The target was a Paracoccaceae protein annotated as "polyketide cyclase / dehydrase and lipid transport".

Target sequence: MLHVERTRDINATPEAIWTMLGRFMHIDEIAPAVTRVDALTAGSIGIGARRRCHFDNGGAMVEEVTSWTPGKGYSVTGSELDPIPLQALEAEIRIEPTANGGTKVVWSTDFRVKYGPLGWLLGQLMMKPMMGKVIEANLEGLAGEVGRA

Starting minibinder sequence: GIRKFASRAARFAYLRRVLERLAGDDDERGRKAARVYDLLERVADRNPAIGEELADVVIMASEVALERRAPREERLRLLSQFVKVAERFHEMVQ

Computed backbone of the complex, before any changes:
């Protein structure tokens, strides 16, 4: 598994941050690379909730919640990843209060690239940098949305 | 490291040469090399950054195989994987 993680301190309370993040089916309001979300389950939050995210590069994936801790974070596992060349993907978002009343947000993904040794090169040269940029943009989008609210 | 190229045209000219060296004089490998090249050009037409980055991955993988003197069977498998990857990215950028 390859691991990419980014962290951002946001000048907003953990409660305000969670209000945005907890709207699981509306991740497109935060994540600039997500162009559309299809809700796949009647339950919109918590373990087992599933969304299909469509990305601005033409890719898509299904994400299912595997852990859900209100006010603190959630994790997902990815499926239906084709044509994205990933064999597996997991992601986690955690939030923690800071000493000054703000919030530290930690957003990470773990993934495995298809195609053996070629997949290792894809992972190191393309997928890790791309994931890092996407996560950084997501953190900036979150900060922006909370600032408007 | 990753090679630097003055232009997309220079990058893709080098890509073609490396793929031709990897294929050698075998017809099946030659057809796959040509398919990889065509697909990567199409990807770069739709999304230049993705197409050029993928070309660099294929270049590096080909150079490693050539430096290691990979046997013909390994070269065929590698070219087949390049085709699969290129097809996935081409489908994605549609």
């Amino acid at each position: 598994m390859l691991h990419v993680e980014r962290t951002r301190d946001i000048n907003a309370t953990p409660e305000a941050i969670w209000t945005m993040l907890g709207r699981f089916m509306h991740i497109d309001e935060i994540a600039p690379a997500v162009t559309r979300v299809d809700a796949l389950t009647a339950g919109s939050i918590g373990i087992g909730a599933r969304r299909r995210c469509h990305f601005d590069n033409g890719g898509a994936m299904v994400e299912e919640v595997t852990s859900w801790t209100p006010g603190k974070g959630y994790s997902v596992t990815g499926s239906e990843l084709d044509p994205i060349p990933l064999q597996a993907l997991e992601a986690e978002i955690r939030i923690e209060p800071t000493a000054n009343g703000g919030t530290k947000v930690v957003w990470s993904t773990d993934f495995r690239v298809k195609y053996g040794p070629l997949g290792w090169l894809l992972g190191q040269l393309m997928m890790k940098p791309m994931m890092g940029k996407v996560i950084e943009a997501n953190l900036e989008g979150l900060a922006g949305e909370v600032g408007r609210a | 490291g990753i090679r630097k190229f003055a232009s997309r045209a220079a990058r893709f000219a080098y890509l073609r040469r490396v793929l031709e060296r990897l294929a050698g004089d075998d017809d099946e490998r030659g057809r796959k090399a040509a398919r990889v090249y065509d697909l990567l050009e199409r990807v770069a037409d739709r999304n230049p950054a993705i197409g050029e980055e993928l070309a660099d991955v294929v270049i590096m993988a080909s150079e490693v195989a050539l430096e290691r003197r990979a046997p013909r069977e390994e070269r065929l498998r590698l070219l087949s994987q390049f085709v699969k990857v290129a097809e996935r990215f081409h489908e994605m950028v549609q």

All structures and effects on binding described here came from computational prediction rather than laboratory measurement.

## Step 1: F82H

The F82H variant was predicted to bind less tightly than the starting design, which remained the template (the best design so far, on which each edit was made). F82, in binder helix 4, had rested against target L118, and the variant could not be placed reliably on the target. The smaller, more polar histidine was probably a poorer partner for that leucine.

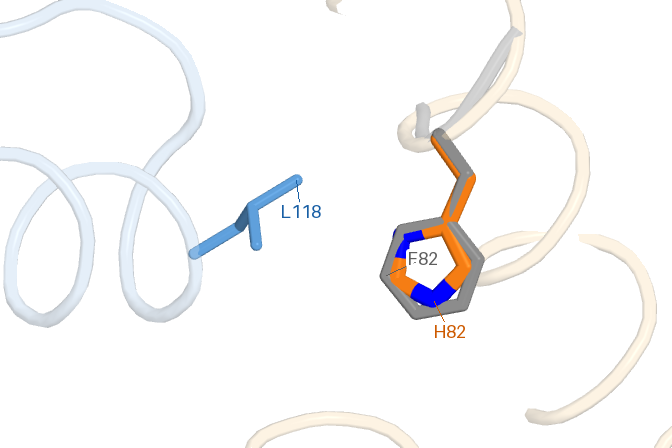
F82H near target L118, with the variant overlaid on the earlier pose, the old side chain in gray, the new one in orange and the target in blue. Throughout, dashed lines are the polar contacts of just the one model drawn; the discussion ignores those that don't recur across predictions.

## Step 2: R88W

For R88W, the prediction was greatly improved binding relative to the template. R88, in binder helix 4, had sat close to the like-charged target K114, whereas tryptophan lay against target loop residues P83, I84 and P85 and helix residues M127 and M130. The gain plausibly combined relief of charge repulsion with burial of a broad nonpolar surface.

Elsewhere, binder Q81 gained contact with target Y115, and binder F89 exchanged target P85 for L122 and M130. Binder E91 and M92 lost target P83 and G59, respectively. R88W was carried forward.

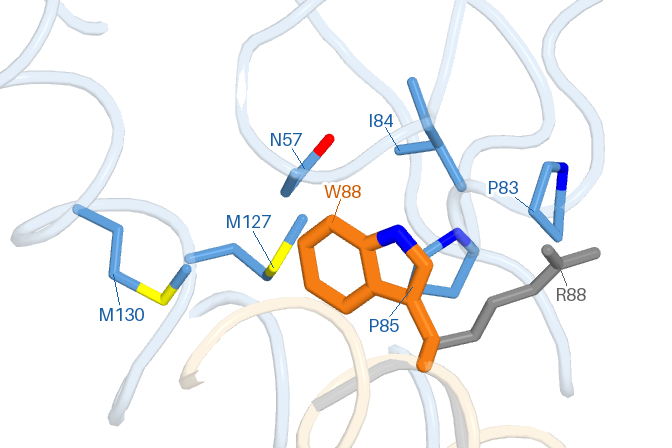
R88W among target N57, P83, I84, P85, M127 and M130, with the old binder overlaid on the new pose.

## Step 3: I50L

With I50L, predicted binding dropped sharply, and the edit was not kept. I50, in binder helix 3, had only grazed target M126. Leucine made fuller contact with it, while binder W88 lost target M127. These small changes did not readily explain so large a drop.

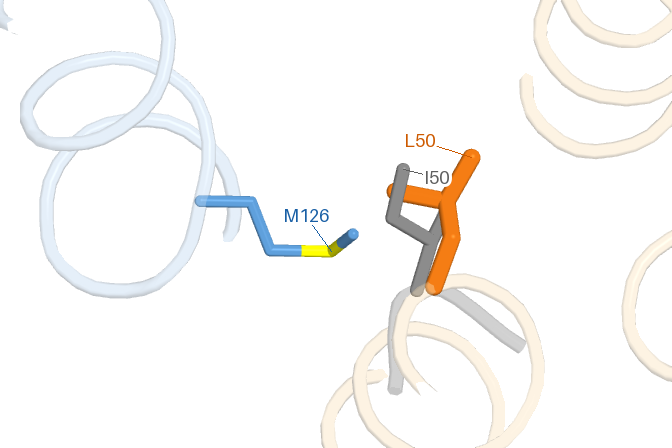
I50L beside target M126.

## Step 4: V57L

In the model, the V57L variant seemed to bind far less strongly than the template. V57, in binder helix 3, had met L125 and M126 on a target helix, and no dependable pose emerged with leucine. Since both side chains are hydrophobic, the extra length or different branching may have spoiled a close fit. Valine was retained.

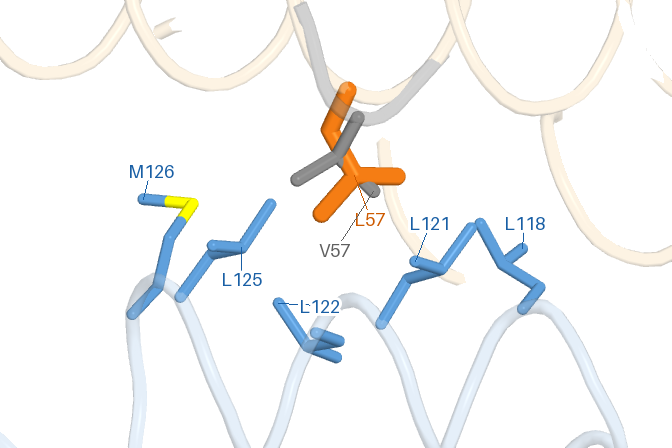
V57L with target L118, L121, L122, L125 and M126.

## Step 5: Q81V

The binder with Q81V was a much weaker predicted hit than the template and was set aside. Q81, in binder helix 4, had leaned on target Y115, but the variant's placement was too uncertain to assign contacts. Valine lacks glutamine's polar amide and is less favorable in a helix, and either difference could have mattered.

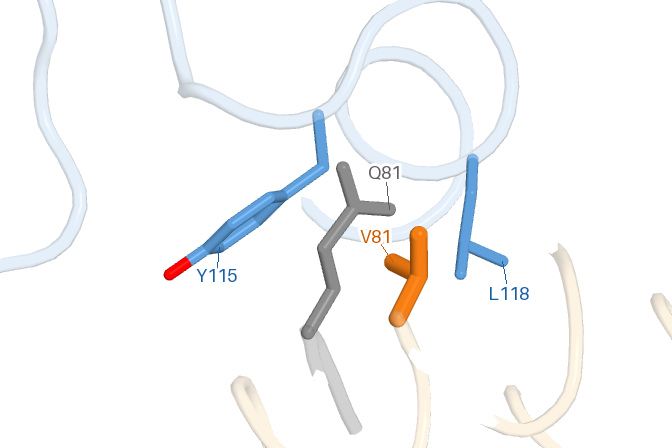
Q81V near target Y115 and L118.

## Step 6: F89W

Adding F89W was expected to make binding much weaker, so the template stood. F89, in binder helix 4, had nestled among target L122, M126 and M130. The variant gave no trustworthy bound arrangement, possibly because the larger indole ring did not fit the space that phenylalanine occupied.

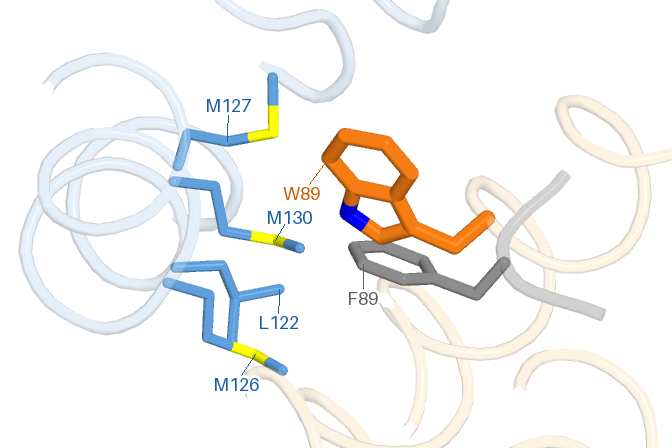
F89W among target L122, M126, M127 and M130.

## Step 7: V85L

The V85L variant was predicted to bind about as well as the template. V85, in binder helix 4, had touched target Y115 and L122. Leucine kept L122 and traded Y115 for target P85, apparently an even exchange of nonpolar contact. Binder W88 again lost target M127, which suggested that this loss alone had not caused the drop with I50L. The edit was not carried forward.

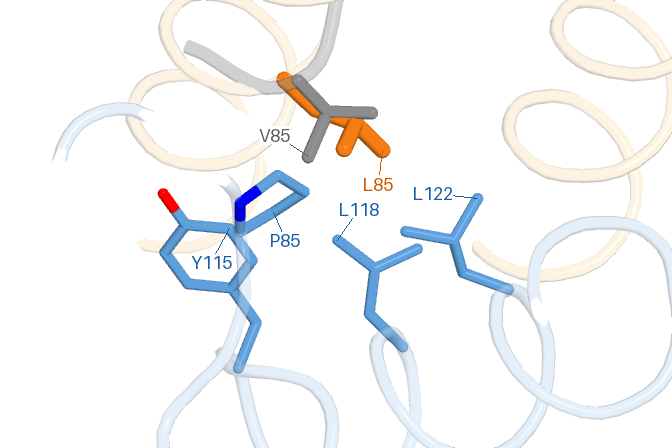
V85L with target P85, Y115, L118 and L122.

## Step 8: V57Q

For V57Q, the computed result was greatly weakened binding relative to the template. Valine had contacted target L125 and M126, whereas glutamine met target L121 in a shifted pose. Binder E53 and L54 lost target M126, and binder M60 lost target L121. New contacts joined binder L54, V85 and W88 to target L121, L118 and M126, respectively. A longer, polar side chain probably suited this hydrophobic surface poorly and displaced helix 3. The template was unchanged.

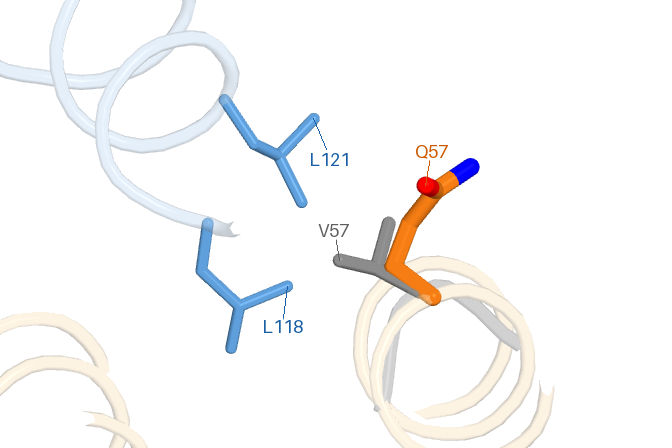
V57Q near target L118 and L121, with the old binder overlaid on the new pose.

## Step 9: W88L

Given W88L, modelled binding fell steeply, and tryptophan was kept. Binder W88 had bridged the target's P83–P85 loop and its helical M127 and M130, while the leucine variant had no well-supported position on the target. Hydrophobic character alone thus appeared insufficient, and spanning this patch probably depended on the broad, flat ring system.

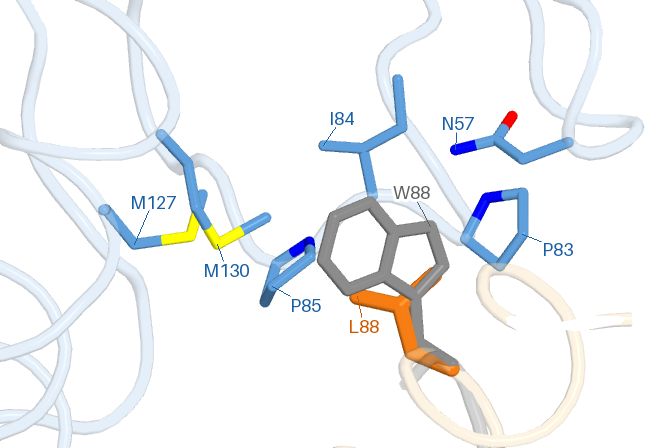
W88L among target N57, P83, I84, P85, M127 and M130, with the variant overlaid on the earlier pose.

## Step 10: V57M

The V57M variant appeared, by prediction, to bind far less strongly than the template and was dropped. Its pose was too uncertain to show what replaced valine's contacts with target L125 and M126. Leucine, glutamine and methionine differ in polarity and flexibility, but all are longer than valine and lack its β-branch, which pointed to size and shape as the constraint.

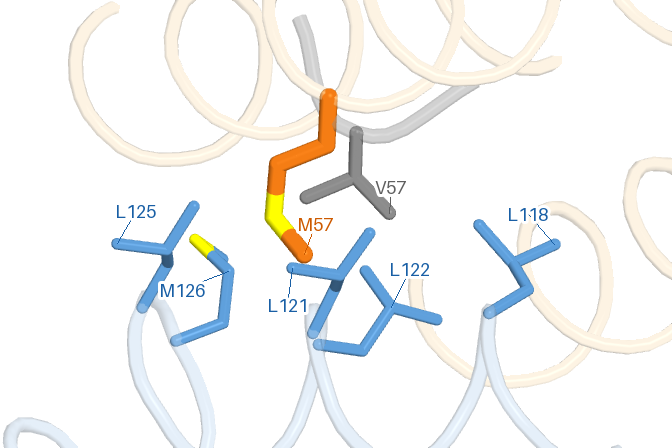
V57M with target L118, L121, L122, L125 and M126.

## Step 11: Q81M

The binder with Q81M was computed to be a far weaker hit than the template. Glutamine had contacted target Y115, whereas methionine yielded no reliable complex. Methionine has similar reach and suits helices, so the missing amide became the simpler explanation for both this result and Q81V. Glutamine stayed.

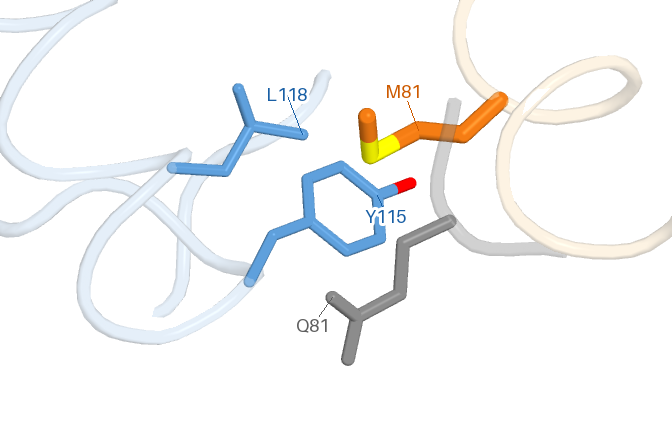
Q81M near target Y115 and L118.

## Step 12: Q81I

Adding Q81I was predicted to make binding much weaker, and the edit was rejected. Once again the binder could not be positioned with confidence. Every nonpolar replacement had fared poorly, consistent with a preference for a polar side chain beside target Y115. However, Q81 had shown only packing against that tyrosine, so the contacts did not establish why.

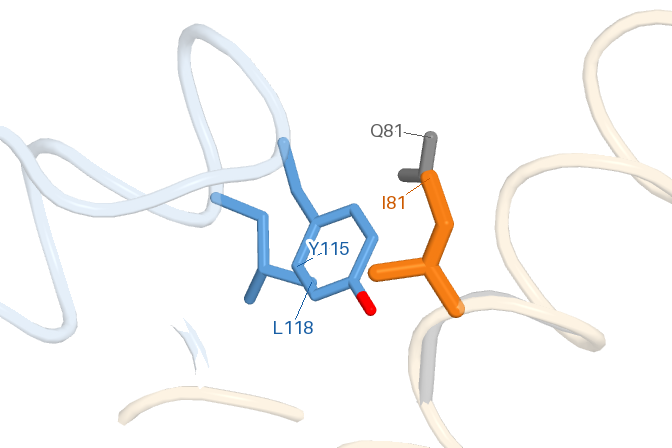
Q81I near target Y115 and L118, with the variant overlaid on the earlier pose.

## Step 13: L54I

The L54I variant was expected to bind far less tightly than the template, which was retained. L54, in binder helix 3, had lain against target M126, and the variant's binding mode was unresolved. Isoleucine has essentially the same volume but branches nearer the backbone, which may have disturbed either that contact or the packing of the helix itself.

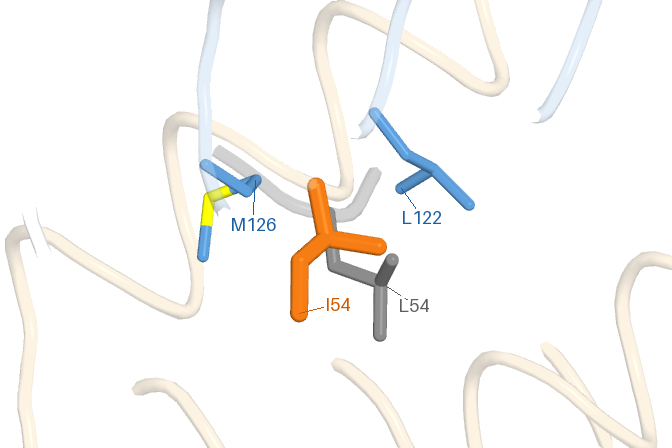
L54I beside target L122 and M126.

## Step 14: E53R

For E53R, the prediction was improved binding relative to the template. E53, in binder helix 3, had touched target M126, and arginine kept that contact while also reaching target L125. No salt bridge appeared, so the benefit may have come from laying a longer aliphatic stem across these nonpolar residues. Binder W88 lost target M127 and M130, however, leaving the contacts only a partial explanation. E53R joined R88W in the template.

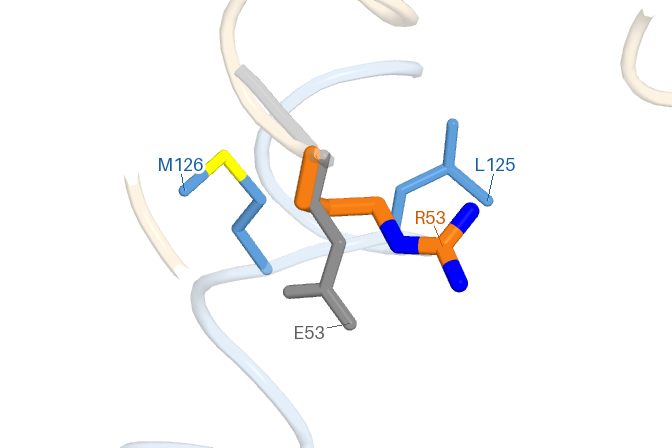
E53R beside target L125 and M126.

## Step 15: M92Y

With M92Y, predicted binding rose above that of the template, and the edit was kept. M92, at the end of binder helix 4, had contacted target N57 and M130. Tyrosine lay against target N57, G59 and P83 and formed a backbone hydrogen bond with N57. Binder W88 regained target M127 and M130, and binder V93 also met M130. A ring bearing a polar group plausibly suited this more polar edge of the site, and may have helped seat its neighbors.

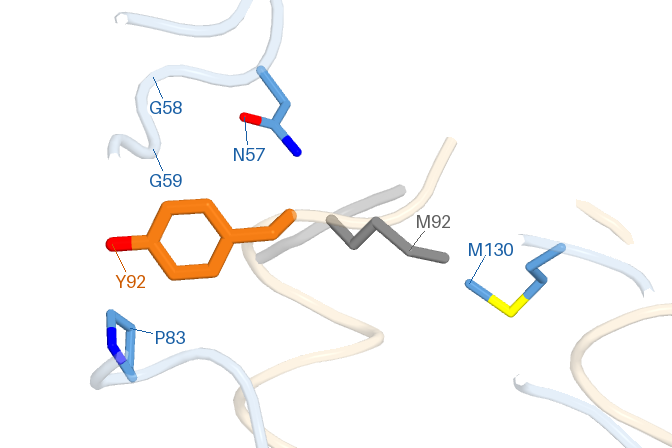
M92Y with target N57, G58, G59, P83 and M130.

## Final design and interface preferences

The best design combined E53R, R88W and M92Y. It was predicted to bind far better than the starting design, with a confidently modelled interface.

Final sequence: GIRKFASRAARFAYLRRVLERLAGDDDERGRKAARVYDLLERVADRNPAIGERLADVVIMASEVALERRAPREERLRLLSQFVKVAEWFHEYVQ

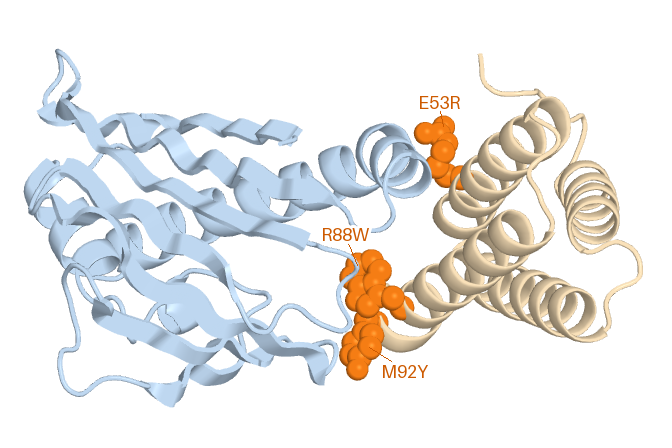
The whole final complex, with the target in pale blue, the binder in pale orange and the E53R, R88W and M92Y side chains as orange spheres.

Overall, the predictions favored a largely hydrophobic face on binder helices 3 and 4, fitted closely to the target's helical leucines and methionines from L118 to M130. On helix 4, they favored a particular aromatic residue at each key position: tryptophan at 88 to span the target's P83–P85 loop and nearby methionines, tyrosine at 92 beside target N57, and phenylalanine at 82 and 89. Glutamine was preferred at binder position 81, against target Y115, while position 85 accepted valine or leucine. On helix 3, the preferred side chains were a compact valine at 57, leucine at 54, isoleucine at 50 and a long arginine at 53, lying across target L125 and M126.

The predictions disfavored arginine or leucine at binder position 88, longer side chains at 57, a bulkier ring at 89, histidine at 82 and aliphatic or methionine replacements at 81. Even exchanging leucine and isoleucine at 50 or 54 carried a large predicted cost, suggesting that this target called for the matching shape as well as hydrophobic character.